# An antibody Fv against Cx9C motif-containing protein 4

The target is Cx9C motif-containing protein 4 from Endopterygota: MRPKDPCKANACMIQKCLNENNYQESACTEVIELMRLCCVKWGTKSFVCNGIKTEKPEGTKAEGIKST

The starting Fv, numbered sequentially along each chain, is: VH: QVQLVQSGGEVKKPGASVKVSCKASGYTPENYVYSWVRQAPGQGLEWMGWIDFDNGDTNYEQKFQGRVTMTTDTSTGTAYMELRSLTSDDTAVYYCARGYSDPDTGYLTLIFFVWGQGTTVTVSS VL: DIQLTQSPDSLAVSLGERATINCKSSQSLLDEDDGNNDLAWYQQKPGQPPKLLIYWATYRYSGVPDRFSGSGSGTDFTLTISSLQAEDVAVYYCQQSKNYLVTFGGGTKVDIK

Co-folded model of the target and the binder:
């Protein structure tokens, strides 16, 4: 068994939503955003997060961390 | 678009109970936490508690502890909120709203991406 | 319990002008594990449920127009509407969820001047 990806459950939710909505992504905004939240949290520790936008918006005050 | 569909409005007398249902259209709700939020006429939003849909864990706001019961029916995909011992102060629109429950860690994300249409409960003698 | 205080209670802003809404928390909303603040902003129009605008203080939900932005960290947060449109007339609420408890701010009504 491969190690469990921390965002695999979110990817599965997207697949279920797409299956129920004739693969219309606009109907699945909620689960797609949940994936973004997961990928912000886990970053490179999640293989399924490749290519997901994870940069913090400029309005964030990041103590000791510079925005990229 | 996913919708949370709530049961219809109700008129109740003081001392009665009300049970409101909330069902997601088209998606199995195994990874969600459902919150119930009410809004009295002309007032702000008041959180009542949440229920983790998958495992049935609940957390009630202290004001409602002892008067509220939240449940789920996984076979129908429906969440319920029951409020007992109603008074006129309980007249409000009752919303369900959902966030995420991580099935592996139990971490809850109480950001409400989807809301129900609301259920008006009127308590009058 | 964590209390949220919104200010102002109401404001009137000319079309195309900036609207600024503040939310102050009685305790820090910063989650030290992931560096995000547990604060969200919602818009509610009469007769409608709230709609999510901003989560984690600064992340704009998909489909929310770019004129909406959130800023702040810790205890002081701001929702900004950079160029007010007619459809932005609504009540705006901040919401915190630290420690799996939820509190809403009292709301800020935005009208056109």

Every structure and outcome here is a computed prediction, and no binding has been measured.

## The contacts around Glu30 and Glu33

The first candidate, VL Tyr55Asn, is a far poorer predicted binder than the starting design. This framework tyrosine hydrogen-bonds to the target's Glu33 and lies against both Glu33 and Leu37. Asparagine is probably too short to do either job, though the complex cannot be modelled reliably enough to check.

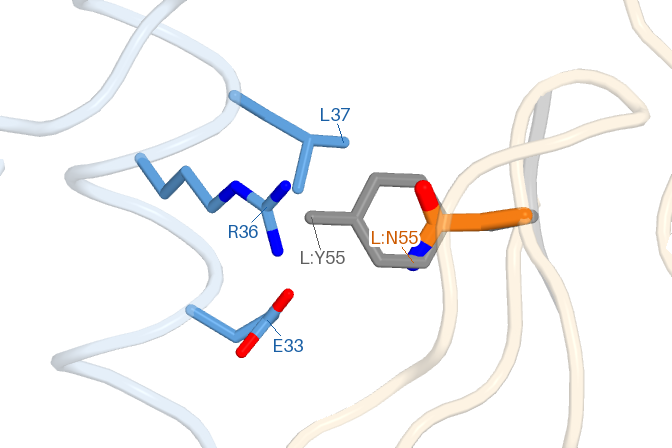
VL Tyr55Asn laid onto the earlier design's pose near Glu33, Arg36 and Leu37, with the old side chain gray, the new one orange and target residues blue. Dashes in these pictures mark polar contacts in a single prediction; the text follows the consensus of the predictions, so the two can differ.

With VH Tyr32Ile and VH Tyr100Gln together, predicted affinity falls. Both rings rest on the target's Met13, with Tyr32 hydrogen-bonding to Glu30 and Tyr100 to Asn10. Losing that mix of flat surface and hydroxyl groups is a plausible cause, but the new pose is uncertain and the two swaps cannot be separated.

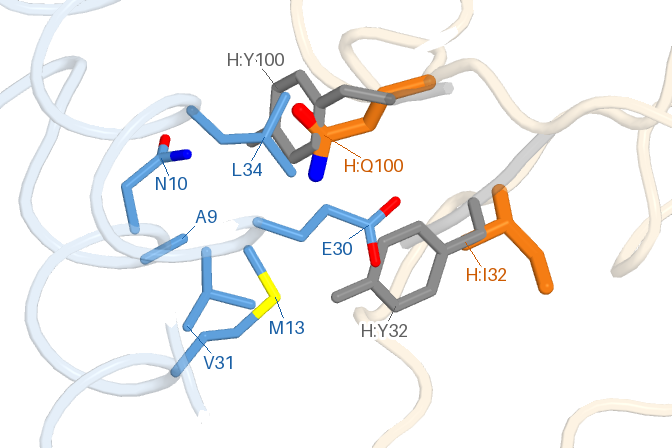
VH Tyr32Ile and Tyr100Gln beside the target's Asn10, Met13, Glu30 and Leu34.

VH Arg98Gln is predicted to be severely damaging. The arginine, at the base of CDR-H3, forms a salt bridge with the target's Glu30. No dependable pose emerges with neutral glutamine, which suggests that the charge pair helps anchor the complex.

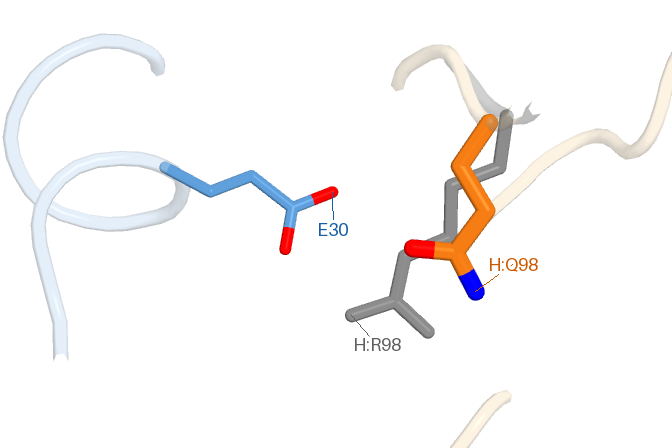
VH Arg98Gln laid onto the earlier design's pose beside the target's Glu30.

## The CDR-H1 and CDR-L2 flanks

VH Tyr27Phe is predicted to be tolerated, with no real gain, so the starting sequence remains the best design so far. In CDR-H1, the tyrosine touches the target's Met13, Lys16 and Cys17, while phenylalanine trades Met13 for Glu20. The hydroxyl seems dispensable here.

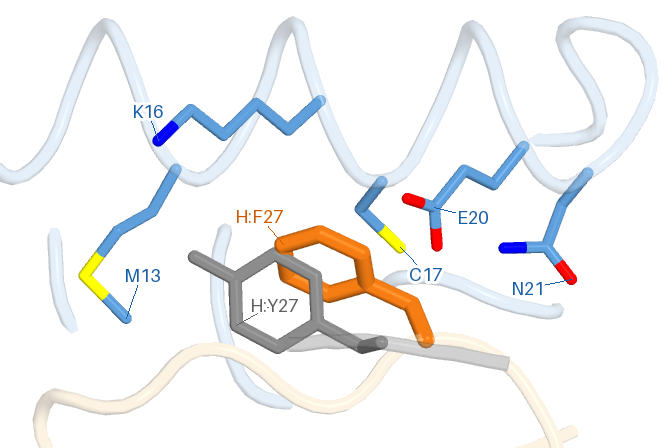
VH Tyr27Phe with the target's Met13, Lys16, Cys17 and Glu20.

VL Tyr59Leu makes a poorer predicted binder. This CDR-L2 ring spans the target's helical Arg36 and Val40 and the loop residues Lys56 and Pro57. Leucine may be too small to bridge them, although its placement is too uncertain to say.

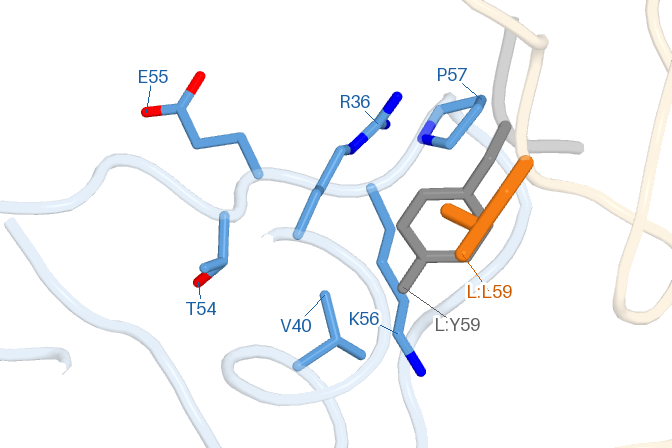
VL Tyr59Leu among the target's Arg36, Val40, Lys56 and Pro57.

## The helix face from Glu30 to Leu37

Predicted affinity rises when VH Pro29Tyr is paired with VH Phe113Leu, and this candidate becomes the best design so far. In CDR-H1, Tyr29 reaches the target's Lys16, where proline had no stable contact. In CDR-H3, Leu113 keeps the phenylalanine's contacts with Glu30, Glu33 and Leu34 but gives up Leu37. Meanwhile VH Val2 meets Glu30, and VL Ser62 gains a hydrogen bond to Glu33. A smaller residue at 113 may let the helix settle closer, but either swap could account for the gain.

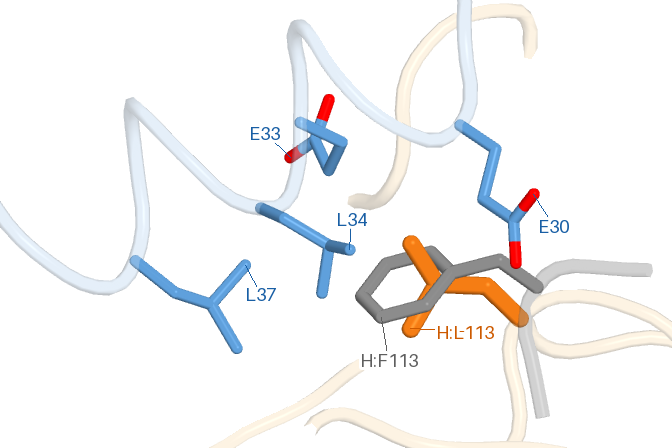
VH Phe113Leu against the target's Glu30, Glu33, Leu34 and Leu37.

On that new background, VH Arg98His with VH Leu113Tyr is a much poorer predicted binder. Histidine is short and mostly neutral, an unlikely substitute in the salt bridge to Glu30, and tyrosine puts a ring back against Glu30, Glu33 and Leu34. There is no trustworthy pose to apportion blame, though the result echoes the earlier loss of Arg98.

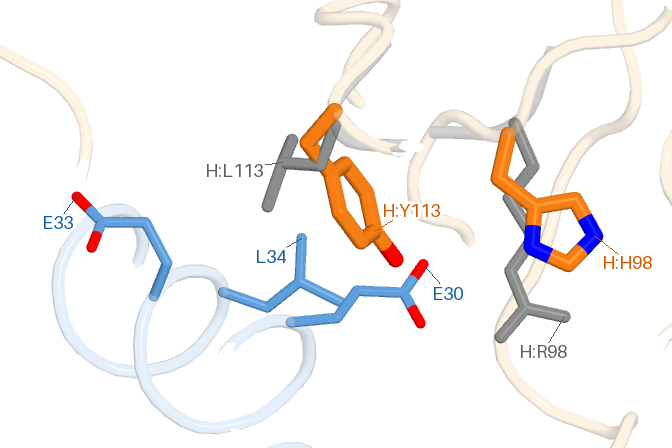
VH Arg98His and Leu113Tyr laid onto the earlier design's pose near the target's Glu30, Glu33 and Leu34.

Combining VH Tyr32Trp with VL Asp34Glu sends predicted affinity sharply down. Tryptophan still covers the target's Met13, Glu30 and Leu34 and adds Val31, but the hydrogen bond to Glu30 disappears, as does the one from VH Tyr100 to Asn10. In CDR-L1, Glu34 turns a simple contact with Lys41 into a salt bridge. The bulkier indole may disturb the polar network, though it is not tested alone.

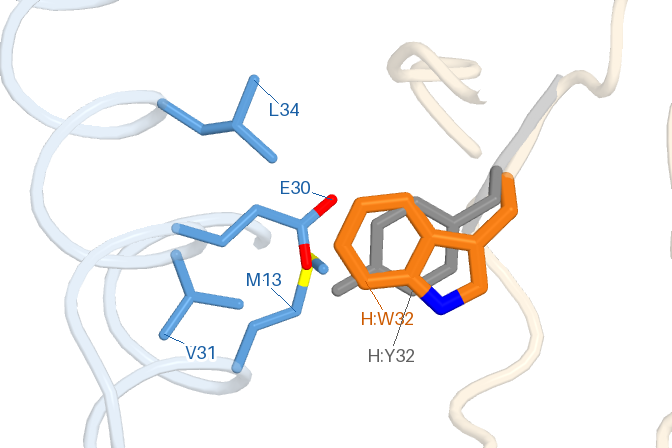
VH Tyr32Trp beside the target's Met13, Glu30, Val31 and Leu34.

VH Leu113Met with VL Thr58Val leaves predicted affinity essentially unchanged, and neither swap is kept. Methionine regains the target's Leu37, while valine in CDR-L2 holds Pro57 but lets go of Thr60. VH Tyr27 gains a hydrogen bond to Glu30 and VL Ser62 loses its bond to Glu33, so the changes may simply cancel.

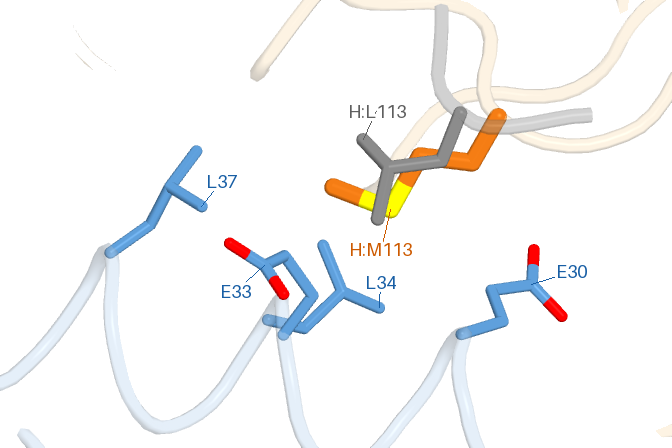
VH Leu113Met with the target's Glu30, Glu33, Leu34 and Leu37.

## CDR-H3 and the region around Lys41

VH Tyr107Glu is predicted to be advantageous and joins the best design so far. The CDR-H3 tyrosine merely leans on the target's Lys41, whereas glutamate forms a salt bridge with it. That charge pairing is the likely benefit, apparently outweighing the lost contacts of VH Val2 with Glu30 and VH Tyr27 with Cys17.

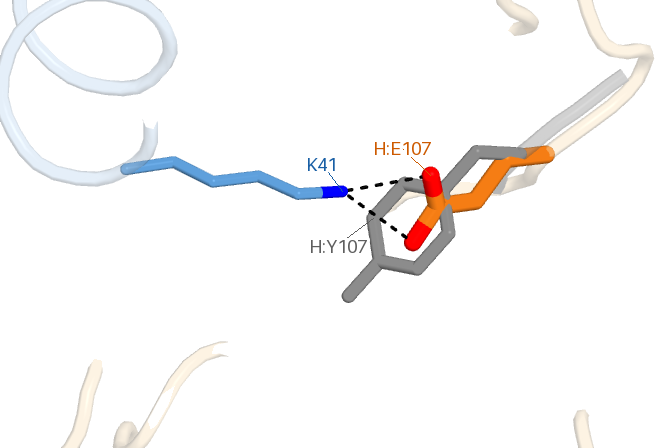
VH Tyr107Glu next to the target's Lys41.

Predicted affinity holds level with VH Phe112Tyr, which is not carried forward. Neither ring at this CDR-H3 position touches the target consistently, so the added hydroxyl has no evident partner there. A backbone hydrogen bond from VL Ser62 to Glu33 drops out at no apparent cost.

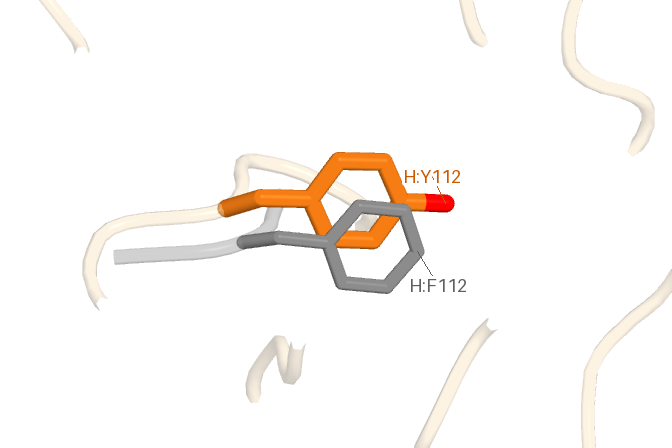
VH Phe112Tyr, with no target residue close enough to be drawn.

The candidate carrying VH Thr109Phe is a poorer predicted binder. Threonine only grazes the target's Leu37, while phenylalanine lies against Lys41. Elsewhere, VH Asp104 loses Lys4, and VH Tyr27 gains contacts with Cys17, Glu30 and Val31. The contacts offer no clear explanation for the decline.

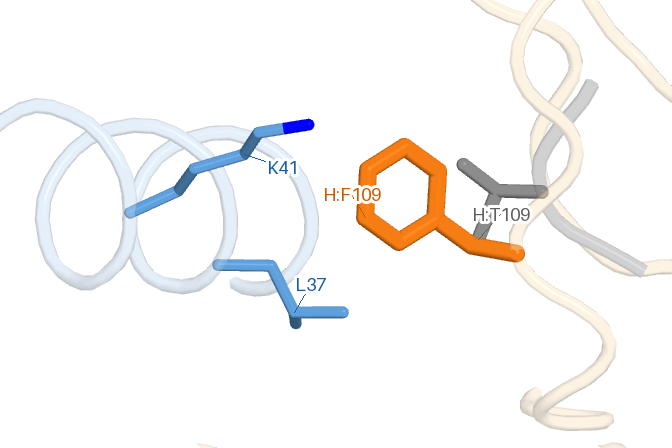
VH Thr109Phe near the target's Leu37 and Lys41.

Together, VH Asp102Asn and VL Asn36Leu raise predicted affinity, and both enter the best design so far. In CDR-H3, Asp102 hardly reaches the target's Pro6, but asparagine hydrogen-bonds to its backbone, something an amide donor can do and a carboxylate cannot. Nearby, VH Asp104 now rests on Pro6 and bonds to the backbone of Lys8 and Ala9. In CDR-L1, Leu36 replaces a glancing contact with Val40 by packing against Lys41. Either swap, or both, could be responsible.

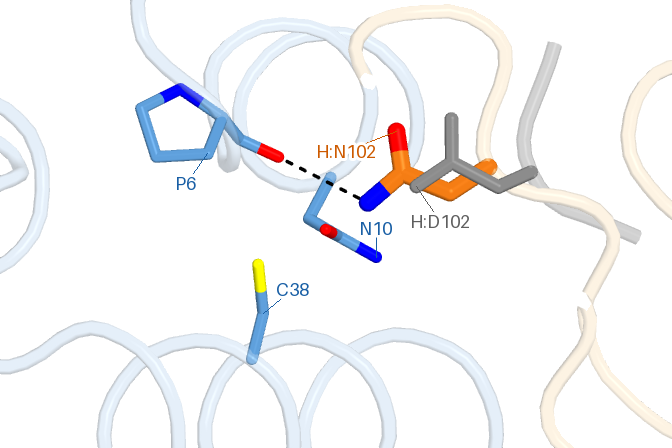
VH Asp102Asn with the target's Pro6, Asn10 and Cys38.

VH Thr109Pro with VL Leu36Val is predicted to be highly damaging. Neither new residue keeps a steady hold on the target, so the light touch on Leu37 and the leucine's packing on Lys41 both go. VH Tyr100 shifts its hydrogen bond to the backbone of Asn10, and VH Glu107 gains one to Trp42. Valine may be too short, proline may distort CDR-H3, or both.

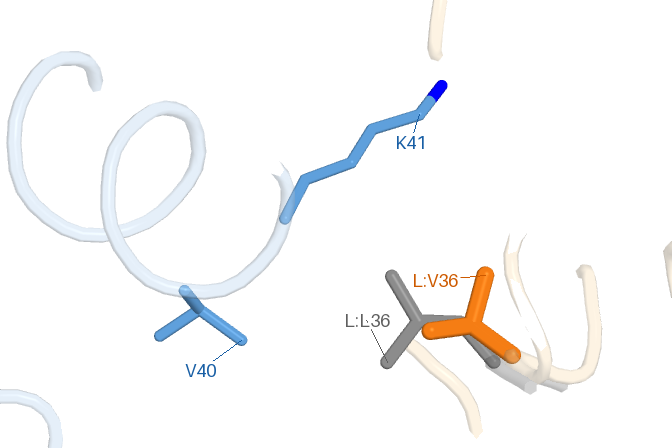
VL Leu36Val near the target's Val40 and Lys41.

## Back at Glu30 and Glu33

Predicted affinity falls steeply with VH Val114Tyr and VL Tyr55Leu. Tyr114, at the end of CDR-H3, touches the target's Glu30 as valine did. Leu55 retains Leu37 but loses both the packing and the hydrogen bond at Glu33, and VH Leu113 shifts from Glu30 and Glu33 toward Leu37. Crowding by Tyr114 may contribute, but the result agrees with Tyr55Asn in suggesting that VL position 55 needs its tyrosine.

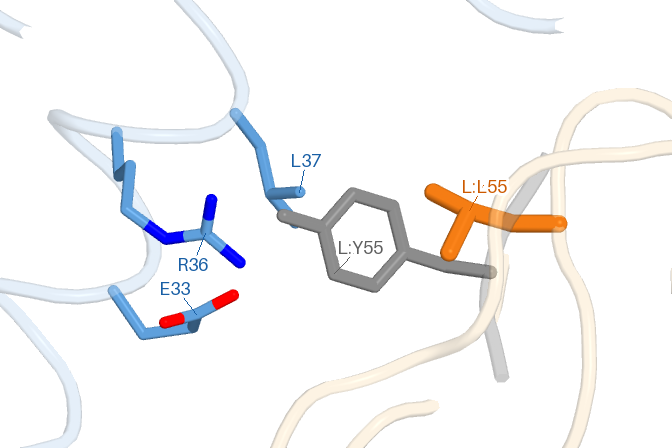
VL Tyr55Leu beside the target's Glu33, Arg36 and Leu37.

## The complex as a whole

The best design overall carries VH Pro29Tyr, Asp102Asn, Tyr107Glu and Phe113Leu, plus VL Asn36Leu. It is a far better predicted binder than the start, with a confidently modelled interface, although VH Tyr29 no longer makes a steady target contact.

Its sequence is: VH: QVQLVQSGGEVKKPGASVKVSCKASGYTYENYVYSWVRQAPGQGLEWMGWIDFDNGDTNYEQKFQGRVTMTTDTSTGTAYMELRSLTSDDTAVYYCARGYSNPDTGELTLIFLVWGQGTTVTVSS VL: DIQLTQSPDSLAVSLGERATINCKSSQSLLDEDDGLNDLAWYQQKPGQPPKLLIYWATYRYSGVPDRFSGSGSGTDFTLTISSLQAEDVAVYYCQQSKNYLVTFGGGTKVDIK

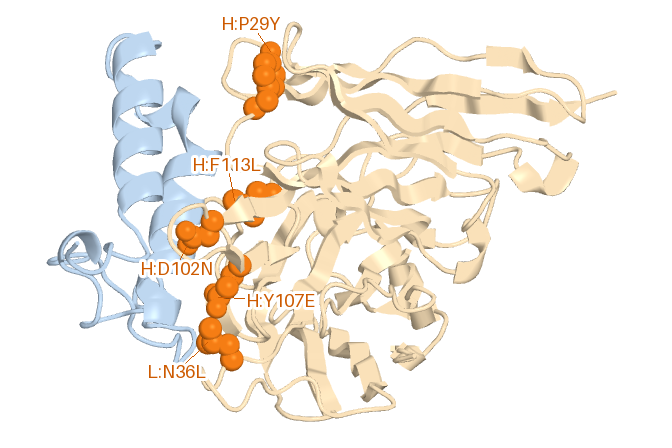
The whole final complex, with the target pale blue, the binder pale orange and side chains that differ from the start as orange spheres.

## What this target wants

The predictions favor a binder that satisfies the target's helical glutamates, with VH Arg98 and Tyr32 at Glu30, and VL Tyr55 and Ser62 at Glu33. They also favor aromatic cover, from VH Tyr32 and Tyr100 over Met13 and Leu34, and from VL Tyr59 between Val40 and Pro57.

The target's Lys41 appears to want an acidic partner, most clearly VH Glu107, with VL Asp34 also pairing and VL Leu36 packing alongside. With less certainty, since they arrive in paired swaps, the models favor an amide at VH 102 for the backbone of Pro6 and a medium-sized aliphatic residue at VH 113. VH 27 and 112 accept either phenylalanine or tyrosine.

The changes to avoid, on these predictions, are removing the charge at VH 98, replacing the tyrosines at VL 55 and 59, and putting phenylalanine at VH 109. Swaps at VH 32, 100 and 114, proline at VH 109 and valine at VL 36 are suspect, though seen only in combination. Added bulk and extra contacts do not by themselves improve predicted binding.